Engineer: The target is an HxlR family transcriptional regulator from Actinomycetes: MLAWLPDGRPADVYSAPCPSRQVLDRIADKWTALIVGCLSTGTKRYSELRAAIDGVSEKMLTQTLRGLERDGLVTRTVHPTVPPKVEYTLTSLGQTITAPLAVIRDWAELHINEINDARTRYDAGV

The starting design is a 65-residue minibinder: MSRLSREELERRAEALGRRLRELRDGASKDEREDVDDEYDYVTNQLYFEGHDEAADAFPEAYRAV

Computed backbone of the complex, before any changes:
Amino acid sequence: MLAWLPDGRPADVYSAPCPSRQVLDRIADKWTALIVGCLSTGTKRYSELRAAIDGVSEKMLTQTLRGLERDGLVTRTVHPTVPPKVEYTLTSLGQTITAPLAVIRDWAELHINEINDARTRYDAGV
Amino acid sequence: MSRLSREELERRAEALGRRLRELRDGASKDEREDVDDEYDYVTNQLYFEGHDEAADAFPEAYRAV
Repeated sequence: MLAWLPDGRPADVYSAPCPSRQVLDRIADKWTALIVGCLSTGTKRYSELRAAIDGVSEKMLTQTLRGLERDGLVTRTVHPTVPPKVEYTLTSLGQTITAPLAVIRDWAELHINEINDARTRYDAGV
Repeated sequence: MSRLSREELERRAEALGRRLRELRDGASKDEREDVDDEYDYVTNQLYFEGHDEAADAFPEAYRAV
């Protein structure tokens, strides 16, 4: 199923200037996959996302969330307490990407031992 | 209505960094969560106001201390 761009051309991820490639870059980012996974079970505070995603820096988490918000995949809500509490929720568009990203994560976990074996052979020169 | 100036946002970012450093030992889970959320809030305000260089520099300065 193809979408059409405003200029009448079909979306094409193999065309470098196509906006759909930027979307592909977004969803291929590991932090996107982890954030979407966390949000698939409901609204989370920023601090909850940070605690759940081992190794993510504040800079990377905030930048990734800003990109997801800009792309319409998440909604950011600021509660005006002191200090403020910030929450993130998947939009209905964001919900549509949870299954594809889960399949990619599952693939990585399922095949990690085979991949590590291949790395070991490569590093040993065989 | 209340667009904070770059100078005010930078002061808030610096104060936030100092506060986390002062509370590093003994900070409760709730205190750390509040600082994390405030970090995201301040950083987004810096970007919203067009202060990208200040927003980009803040995470490293915040963590480096």

How does it sit?

Analyst: All structures and effects on binding here are computed, with no experimental test. The binder's helix 2 lays acidic side chains against the target's Arg45, Arg50, Arg76 and Lys85, while helix 3 reaches the target's Glu58 and Lys59.

Engineer: What does D36S/D37S/D56G do? Asp36 pairs with the target's Arg50, Asp37 with its Arg45 and Ser47, and Asp56 makes a backbone hydrogen bond with its Lys59.

Analyst: Predicted affinity falls steeply, and the binder cannot be placed reliably. Removing acids that face arginines may contribute, but the mutations are not separated here.

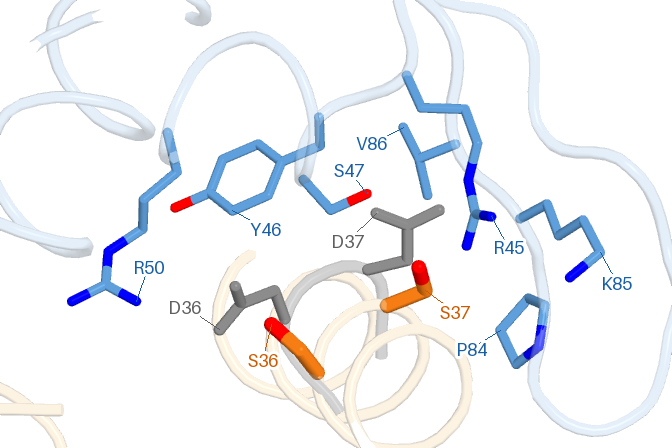
D37S and D36S overlaid on the earlier pose near the target's Arg45, Ser47 and Arg50, with old side chains gray, new ones orange and target residues blue. Each close-up shows one of several predicted models, with close polar atoms joined by dashes; some don't hold up in repeat predictions, and the text doesn't count them.

Engineer: And N44E? Asn44, on helix 2, hydrogen-bonds to the target's Arg66 and touches its Arg76.

Analyst: It ranks worse. The docking is uncertain, so contacts cannot explain why an acid fares poorly near these arginines in this background.

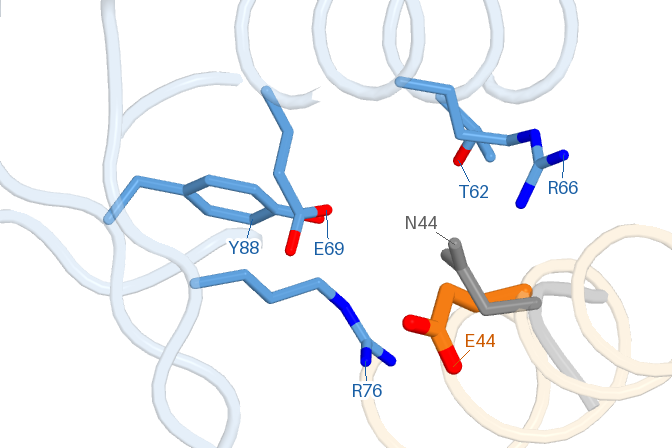
N44E overlaid on the earlier pose, beside the target's Arg66 and Arg76.

Engineer: What about D36S alone? Besides its salt bridge, Asp36 rests against the target's Tyr46 and Ser47, close to its Glu58.

Analyst: That is expected to reduce affinity, though less than the triple mutation. No dependable pose emerges, but losing the pairing with the target's Arg50 is a plausible cause.

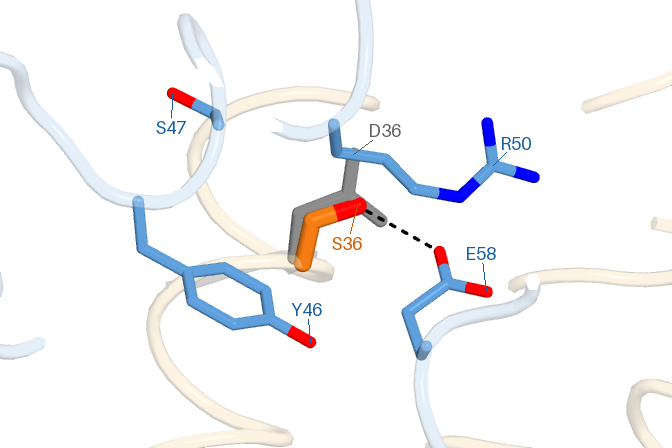
D36S with the target's Tyr46, Ser47, Arg50 and Glu58.

Engineer: In helix 2, Glu38 only grazes the target's Pro83 and Pro84. How does E38W fare?

Analyst: It scores above the start and becomes the template, the best design so far, on which further mutations are made. Trp38 lies against both prolines, whose rings probably suit a nonpolar face better than a charge. The binder also shifts: Glu33 and Asp34 leave the target's Arg45, Asp37 gains a salt bridge to its Lys85, and Tyr39 hydrogen-bonds to its Glu58.

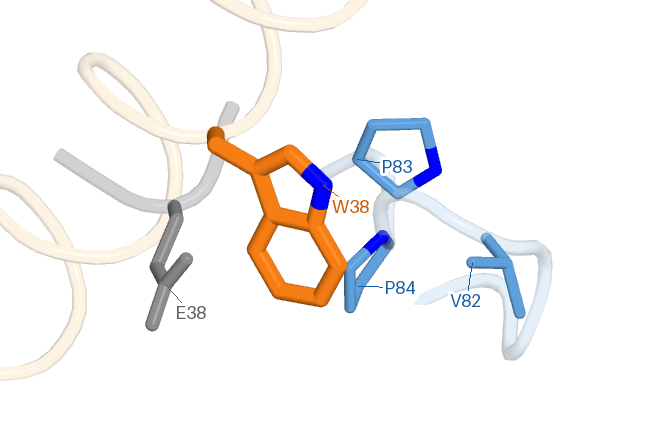
E38W at the target's Pro83 and Pro84, with the old binder overlaid on the new pose.

Engineer: Take N44E/F48Y. In this pose Asn44 hydrogen-bonds to the target's Arg76 and Tyr88, and Phe48 lies against its Arg66 and Arg76.

Analyst: Predicted affinity rises, and both mutations carry forward. Glu44 forms a salt bridge with the target's Arg76, and Tyr48 adds a hydrogen bond to its Glu69. Either could outweigh the salt bridge lost between binder Asp56 and target Lys59. N44E now sits in different surroundings, which may explain the contrast with its earlier result.

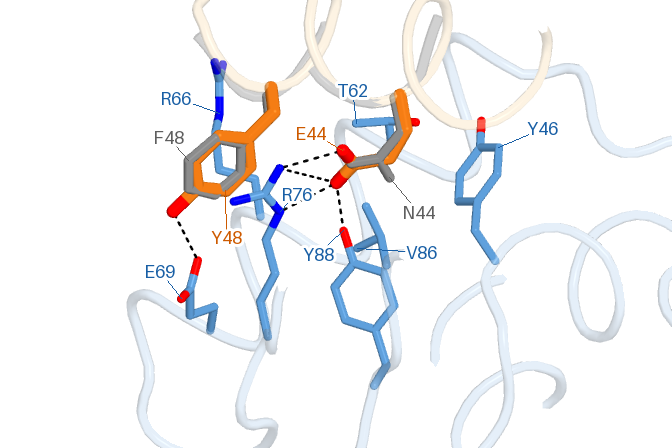
N44E/F48Y among the target's Arg66, Glu69, Arg76 and Tyr88.

Engineer: What of E44D/P59V/R63K? Glu44 pairs with the target's Arg76. On helix 3, Pro59 brushes the target's Glu58 and Arg63 pairs with it.

Analyst: The calculation favors this set, making it the template. Asp44 keeps its partner and adds a hydrogen bond to the target's Thr62, Lys63 keeps the salt bridge, and Val59 has no lasting contact. Binder Asp56 regains target Lys59. No single mutation can be credited.

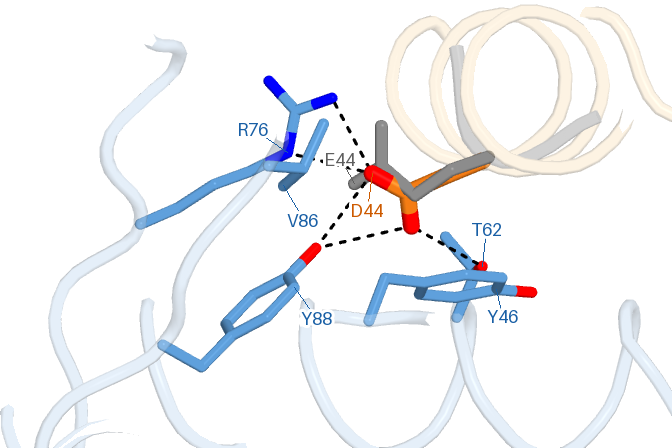
E44D with the target's Thr62, Arg76 and Tyr88.

Engineer: And Y39M/D40E, in helix 2? Tyr39 hydrogen-bonds to the target's Glu58, while Asp40 pairs with its Arg50 and touches its Tyr46 and Ser47.

Analyst: This design ranks far worse. Met39 hardly reaches the target's Glu58, Glu40 switches to its Arg45, and binder Tyr47 and Tyr48 lose backbone hydrogen bonds with its Arg66. The pair may unsettle the whole helix.

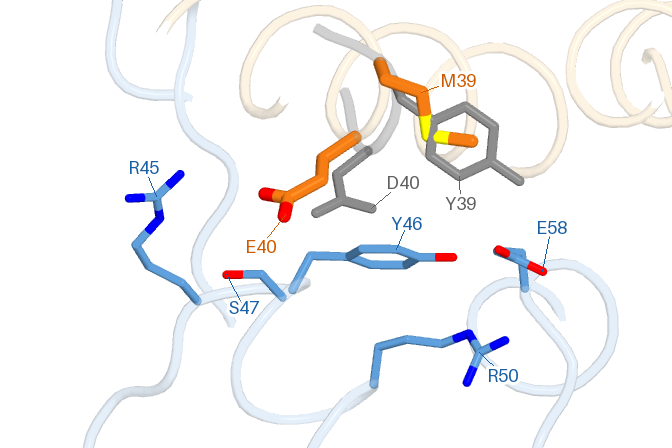
Y39M/D40E near the target's Arg45, Arg50 and Glu58.

Engineer: Arg6, on helix 1, has no steady hold on the target. What does R6P do?

Analyst: Predicted affinity is about level, so the template stays. Pro6 also lies off the interface, and a helix's first turn often tolerates proline.

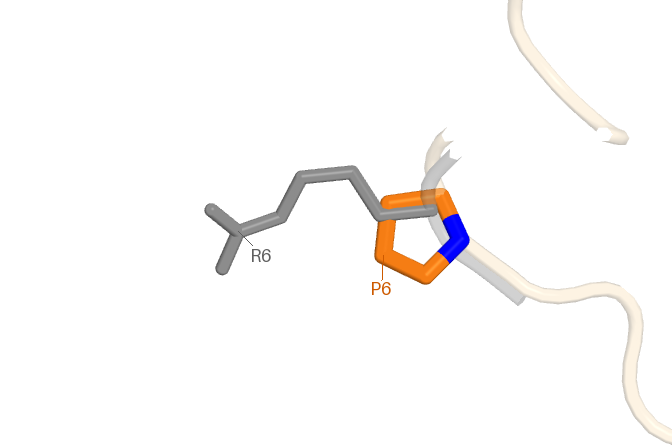
R6P, with no target residue near enough to draw.

Engineer: How about W38L/T43S? Trp38 covers the target's Pro83 and Pro84, and Thr43, further along helix 2, touches its Glu58.

Analyst: It scores alongside the template and is not kept. Leu38 holds only the target's Pro83, and Ser43 still touches its Glu58. A smaller nonpolar group may suffice at the prolines, though the two effects could offset each other.

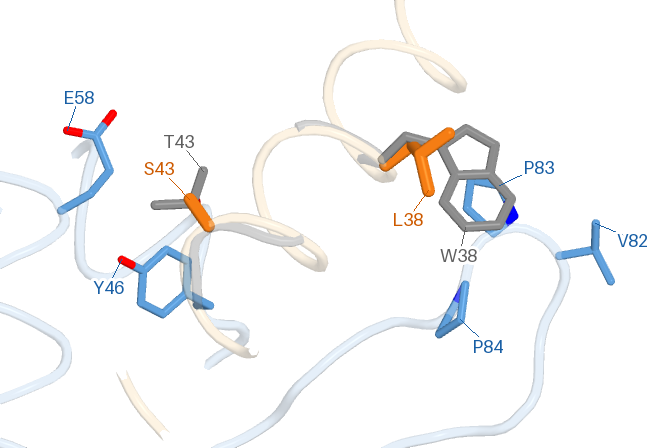
W38L/T43S with the target's Glu58, Pro83 and Pro84.

Engineer: And E10R? Glu10, on helix 1, makes no stable target contact.

Analyst: The ranking barely moves. Arg10 finds no partner either, so the charge there seems unimportant.

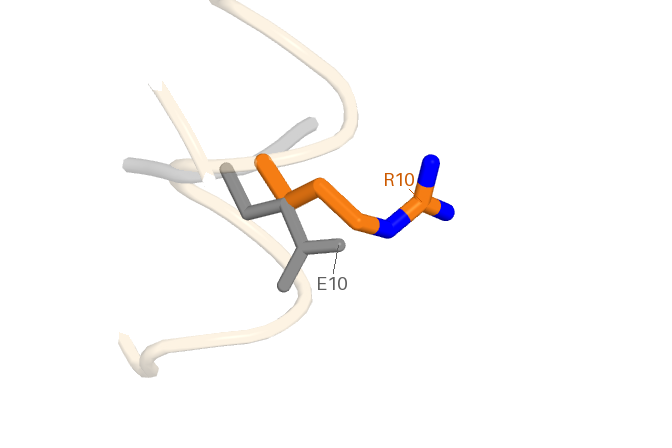
E10R, with no target residue within drawing range.

Engineer: What does K63R do, given Lys63's salt bridge to the target's Glu58?

Analyst: No real change in affinity is expected, and lysine stays. Arg63 makes the same bridge, although it nears the target's positive Arg50. Either base appears to serve.

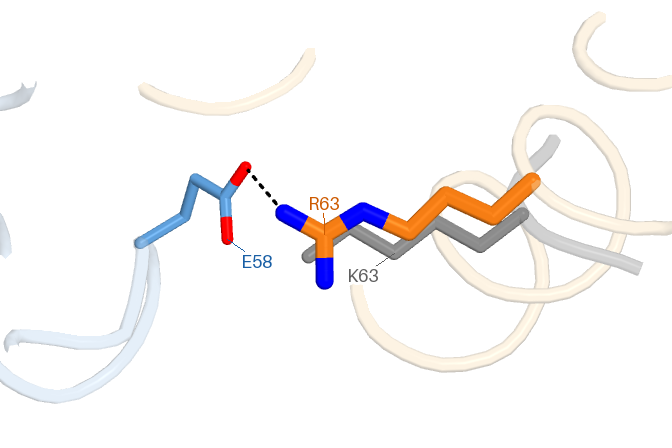
K63R beside the target's Glu58.

Engineer: Consider Y47N/Y48W, late in helix 2. Tyr47 lies across the target's Glu58, Lys59 and Thr62, and Tyr48 hydrogen-bonds to its Glu69.

Analyst: The pair is disfavored by the calculation. Trp48 spreads onto the target's Thr62, Leu65 and Tyr88 but loses that hydrogen bond. Asn47 gives up the target's Glu58 and a backbone bond with its Arg66, and binder Asp52 releases target Gln63. Wider packing apparently does not repay these losses.

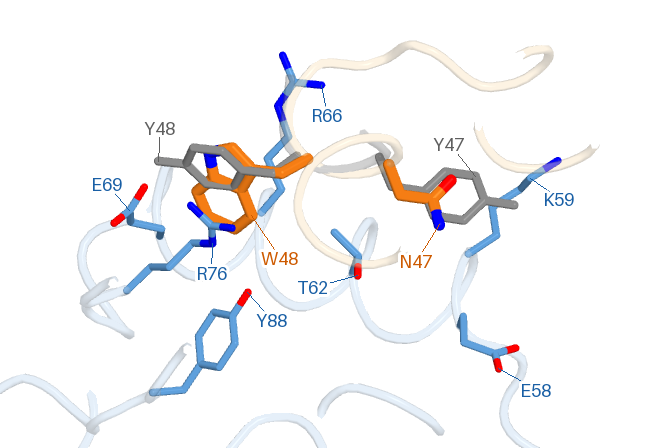
Y47N/Y48W near the target's Lys59, Thr62, Arg66 and Glu69.

Engineer: And D44E? Asp44 pairs with the target's Arg76 and hydrogen-bonds to its Thr62 and Tyr88.

Analyst: It ranks about even, and aspartate stays. Glu44 trades the target's Thr62 for packing on its Val86 and keeps the other bonds. Both acids seem to fit, so E44D alone probably does not explain the earlier gain.

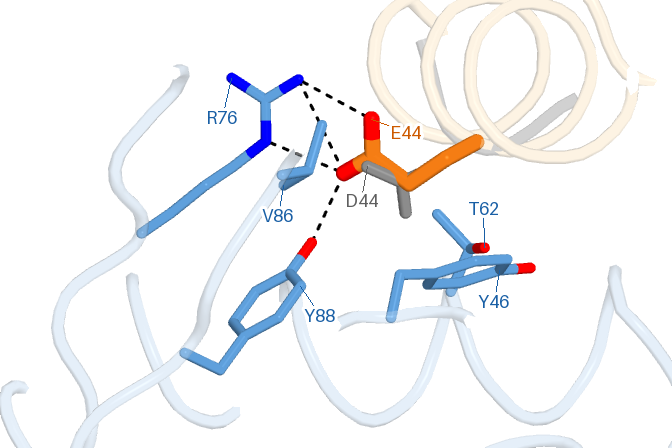
D44E among the target's Thr62, Arg76, Val86 and Tyr88.

Engineer: Tyr41, in mid-helix 2, rests on the target's Pro84 and Val86. What happens with Y41N?

Analyst: Predicted affinity drops sharply. Asn41 reaches only the proline, and binder Asp56 loses target Lys59. A small polar side chain likely covers this nonpolar patch poorly.

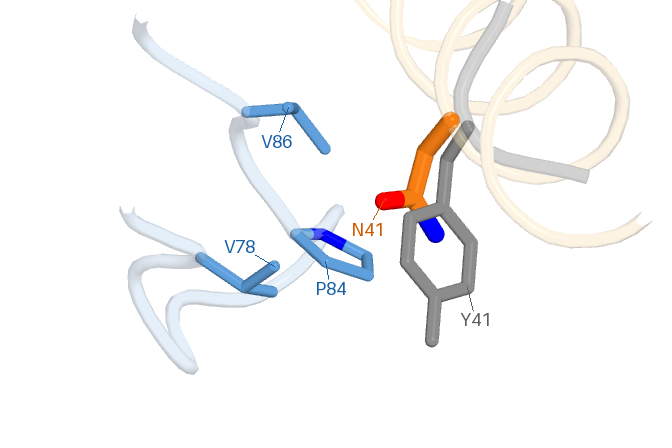
Y41N with the target's Val78, Pro84 and Val86.

Engineer: What about K63D, at the lysine paired with the target's Glu58?

Analyst: That scores far below the template. Asp63 merely skims the target's Lys59, and the binder shifts, with its Arg32 taking over the target's Glu58. Binder Tyr39 loses its hydrogen bond there, and Asp40 its salt bridge to the target's Arg50. Replacing attraction with repulsion probably drives the move.

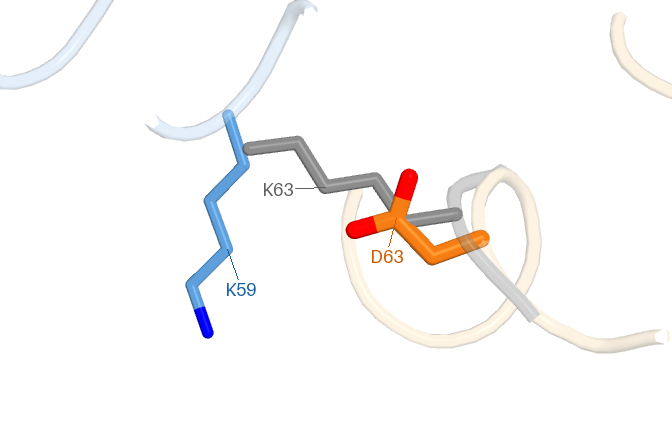
K63D near the target's Lys59, with the old binder overlaid on the new pose.

Engineer: And D44P/D56M? Asp44 bonds to the target's Thr62, Arg76 and Tyr88, and Asp56 pairs with its Lys59.

Analyst: The calculation strongly disfavors it. Pro44 only packs against the target's Tyr46 and Thr62, Met56 has no steady contact, and binder Tyr48 loses target Glu69. Both mutated sites give up salt bridges, and proline may also distort helix 2.

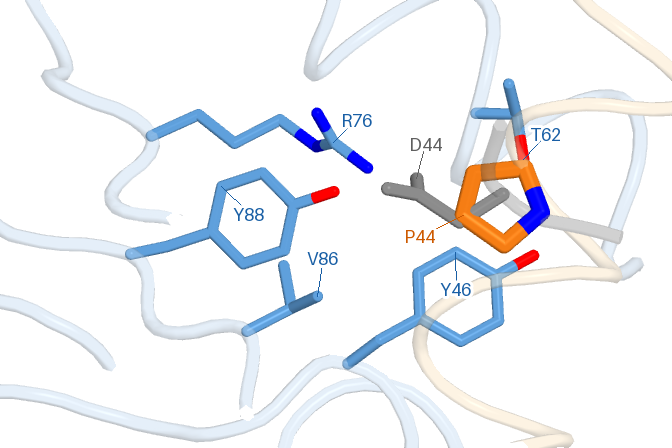
D44P with the target's Tyr46, Thr62, Arg76 and Tyr88.

Engineer: How does D40M fare? Asp40 sits on the target's Tyr46 and Ser47 and pairs with its Arg50.

Analyst: Predicted affinity holds roughly steady, and the template is unchanged. Met40 keeps the packing without the salt bridge, suggesting that the charge is dispensable.

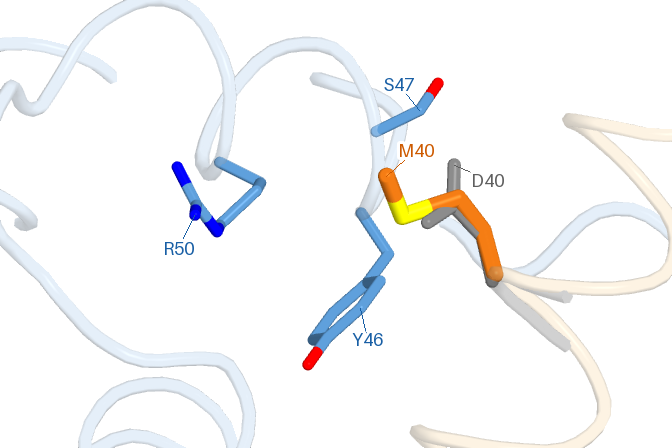
D40M beside the target's Tyr46, Ser47 and Arg50.

Engineer: And T43A, where Thr43 touches the target's Glu58?

Analyst: It is expected to enhance affinity and joins the template. Ala43 touches the same residue, so contacts do not explain the gain. Alanine's stronger preference for helices may.

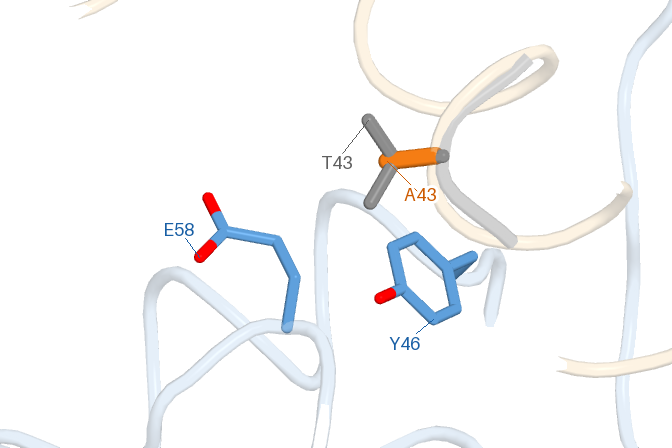
T43A near the target's Tyr46 and Glu58.

Engineer: What of D40F/Y47E? Asp40 pairs with the target's Arg50, and Tyr47 spans its Glu58, Lys59 and Thr62.

Analyst: It ranks much worse, with no trustworthy pose. Phe40 might crowd its site, or Glu47 might repel the target's Glu58, but neither is tested alone.

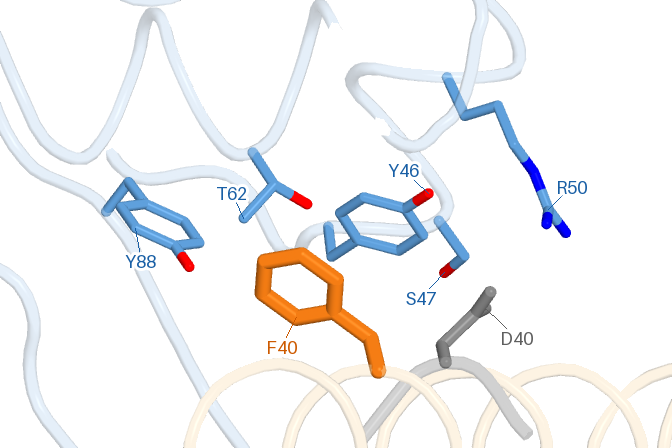
D40F with the target's Tyr46, Ser47 and Arg50.

Engineer: Which design is best overall?

Analyst: The one carrying E38W/T43A/N44D/F48Y/P59V/R63K. It scores far above the start, with a confidently modeled interface: MSRLSREELERRAEALGRRLRELRDGASKDEREDVDDWYDYVADQLYYEGHDEAADAFVEAYKAV

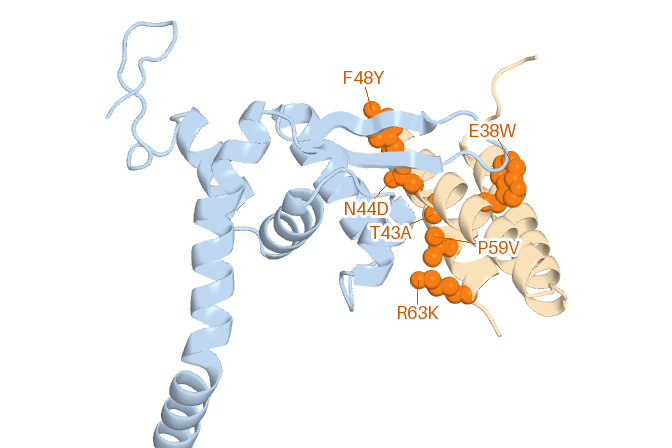
The whole final complex, target pale blue and binder pale orange, with side chains that differ from the start as orange spheres.

Engineer: So what does this target want from a binder?

Analyst: The predictions favor a helix with nonpolar bulk at binder positions 38 and 41, covering the target's Pro83, Pro84 and Val86. They favor an acid at 44 for the target's Arg76, lysine or arginine at 63 for its Glu58, and alanine at 43. Tyrosines at 39, 47 and 48 and aspartates at 37 and 56 complete the main contacts, though their individual worth is not isolated. Position 40 accepts aspartate or methionine. The clearest things to avoid are a small polar residue at 41 and an acid at 63, and proline within helix 2 is suspect.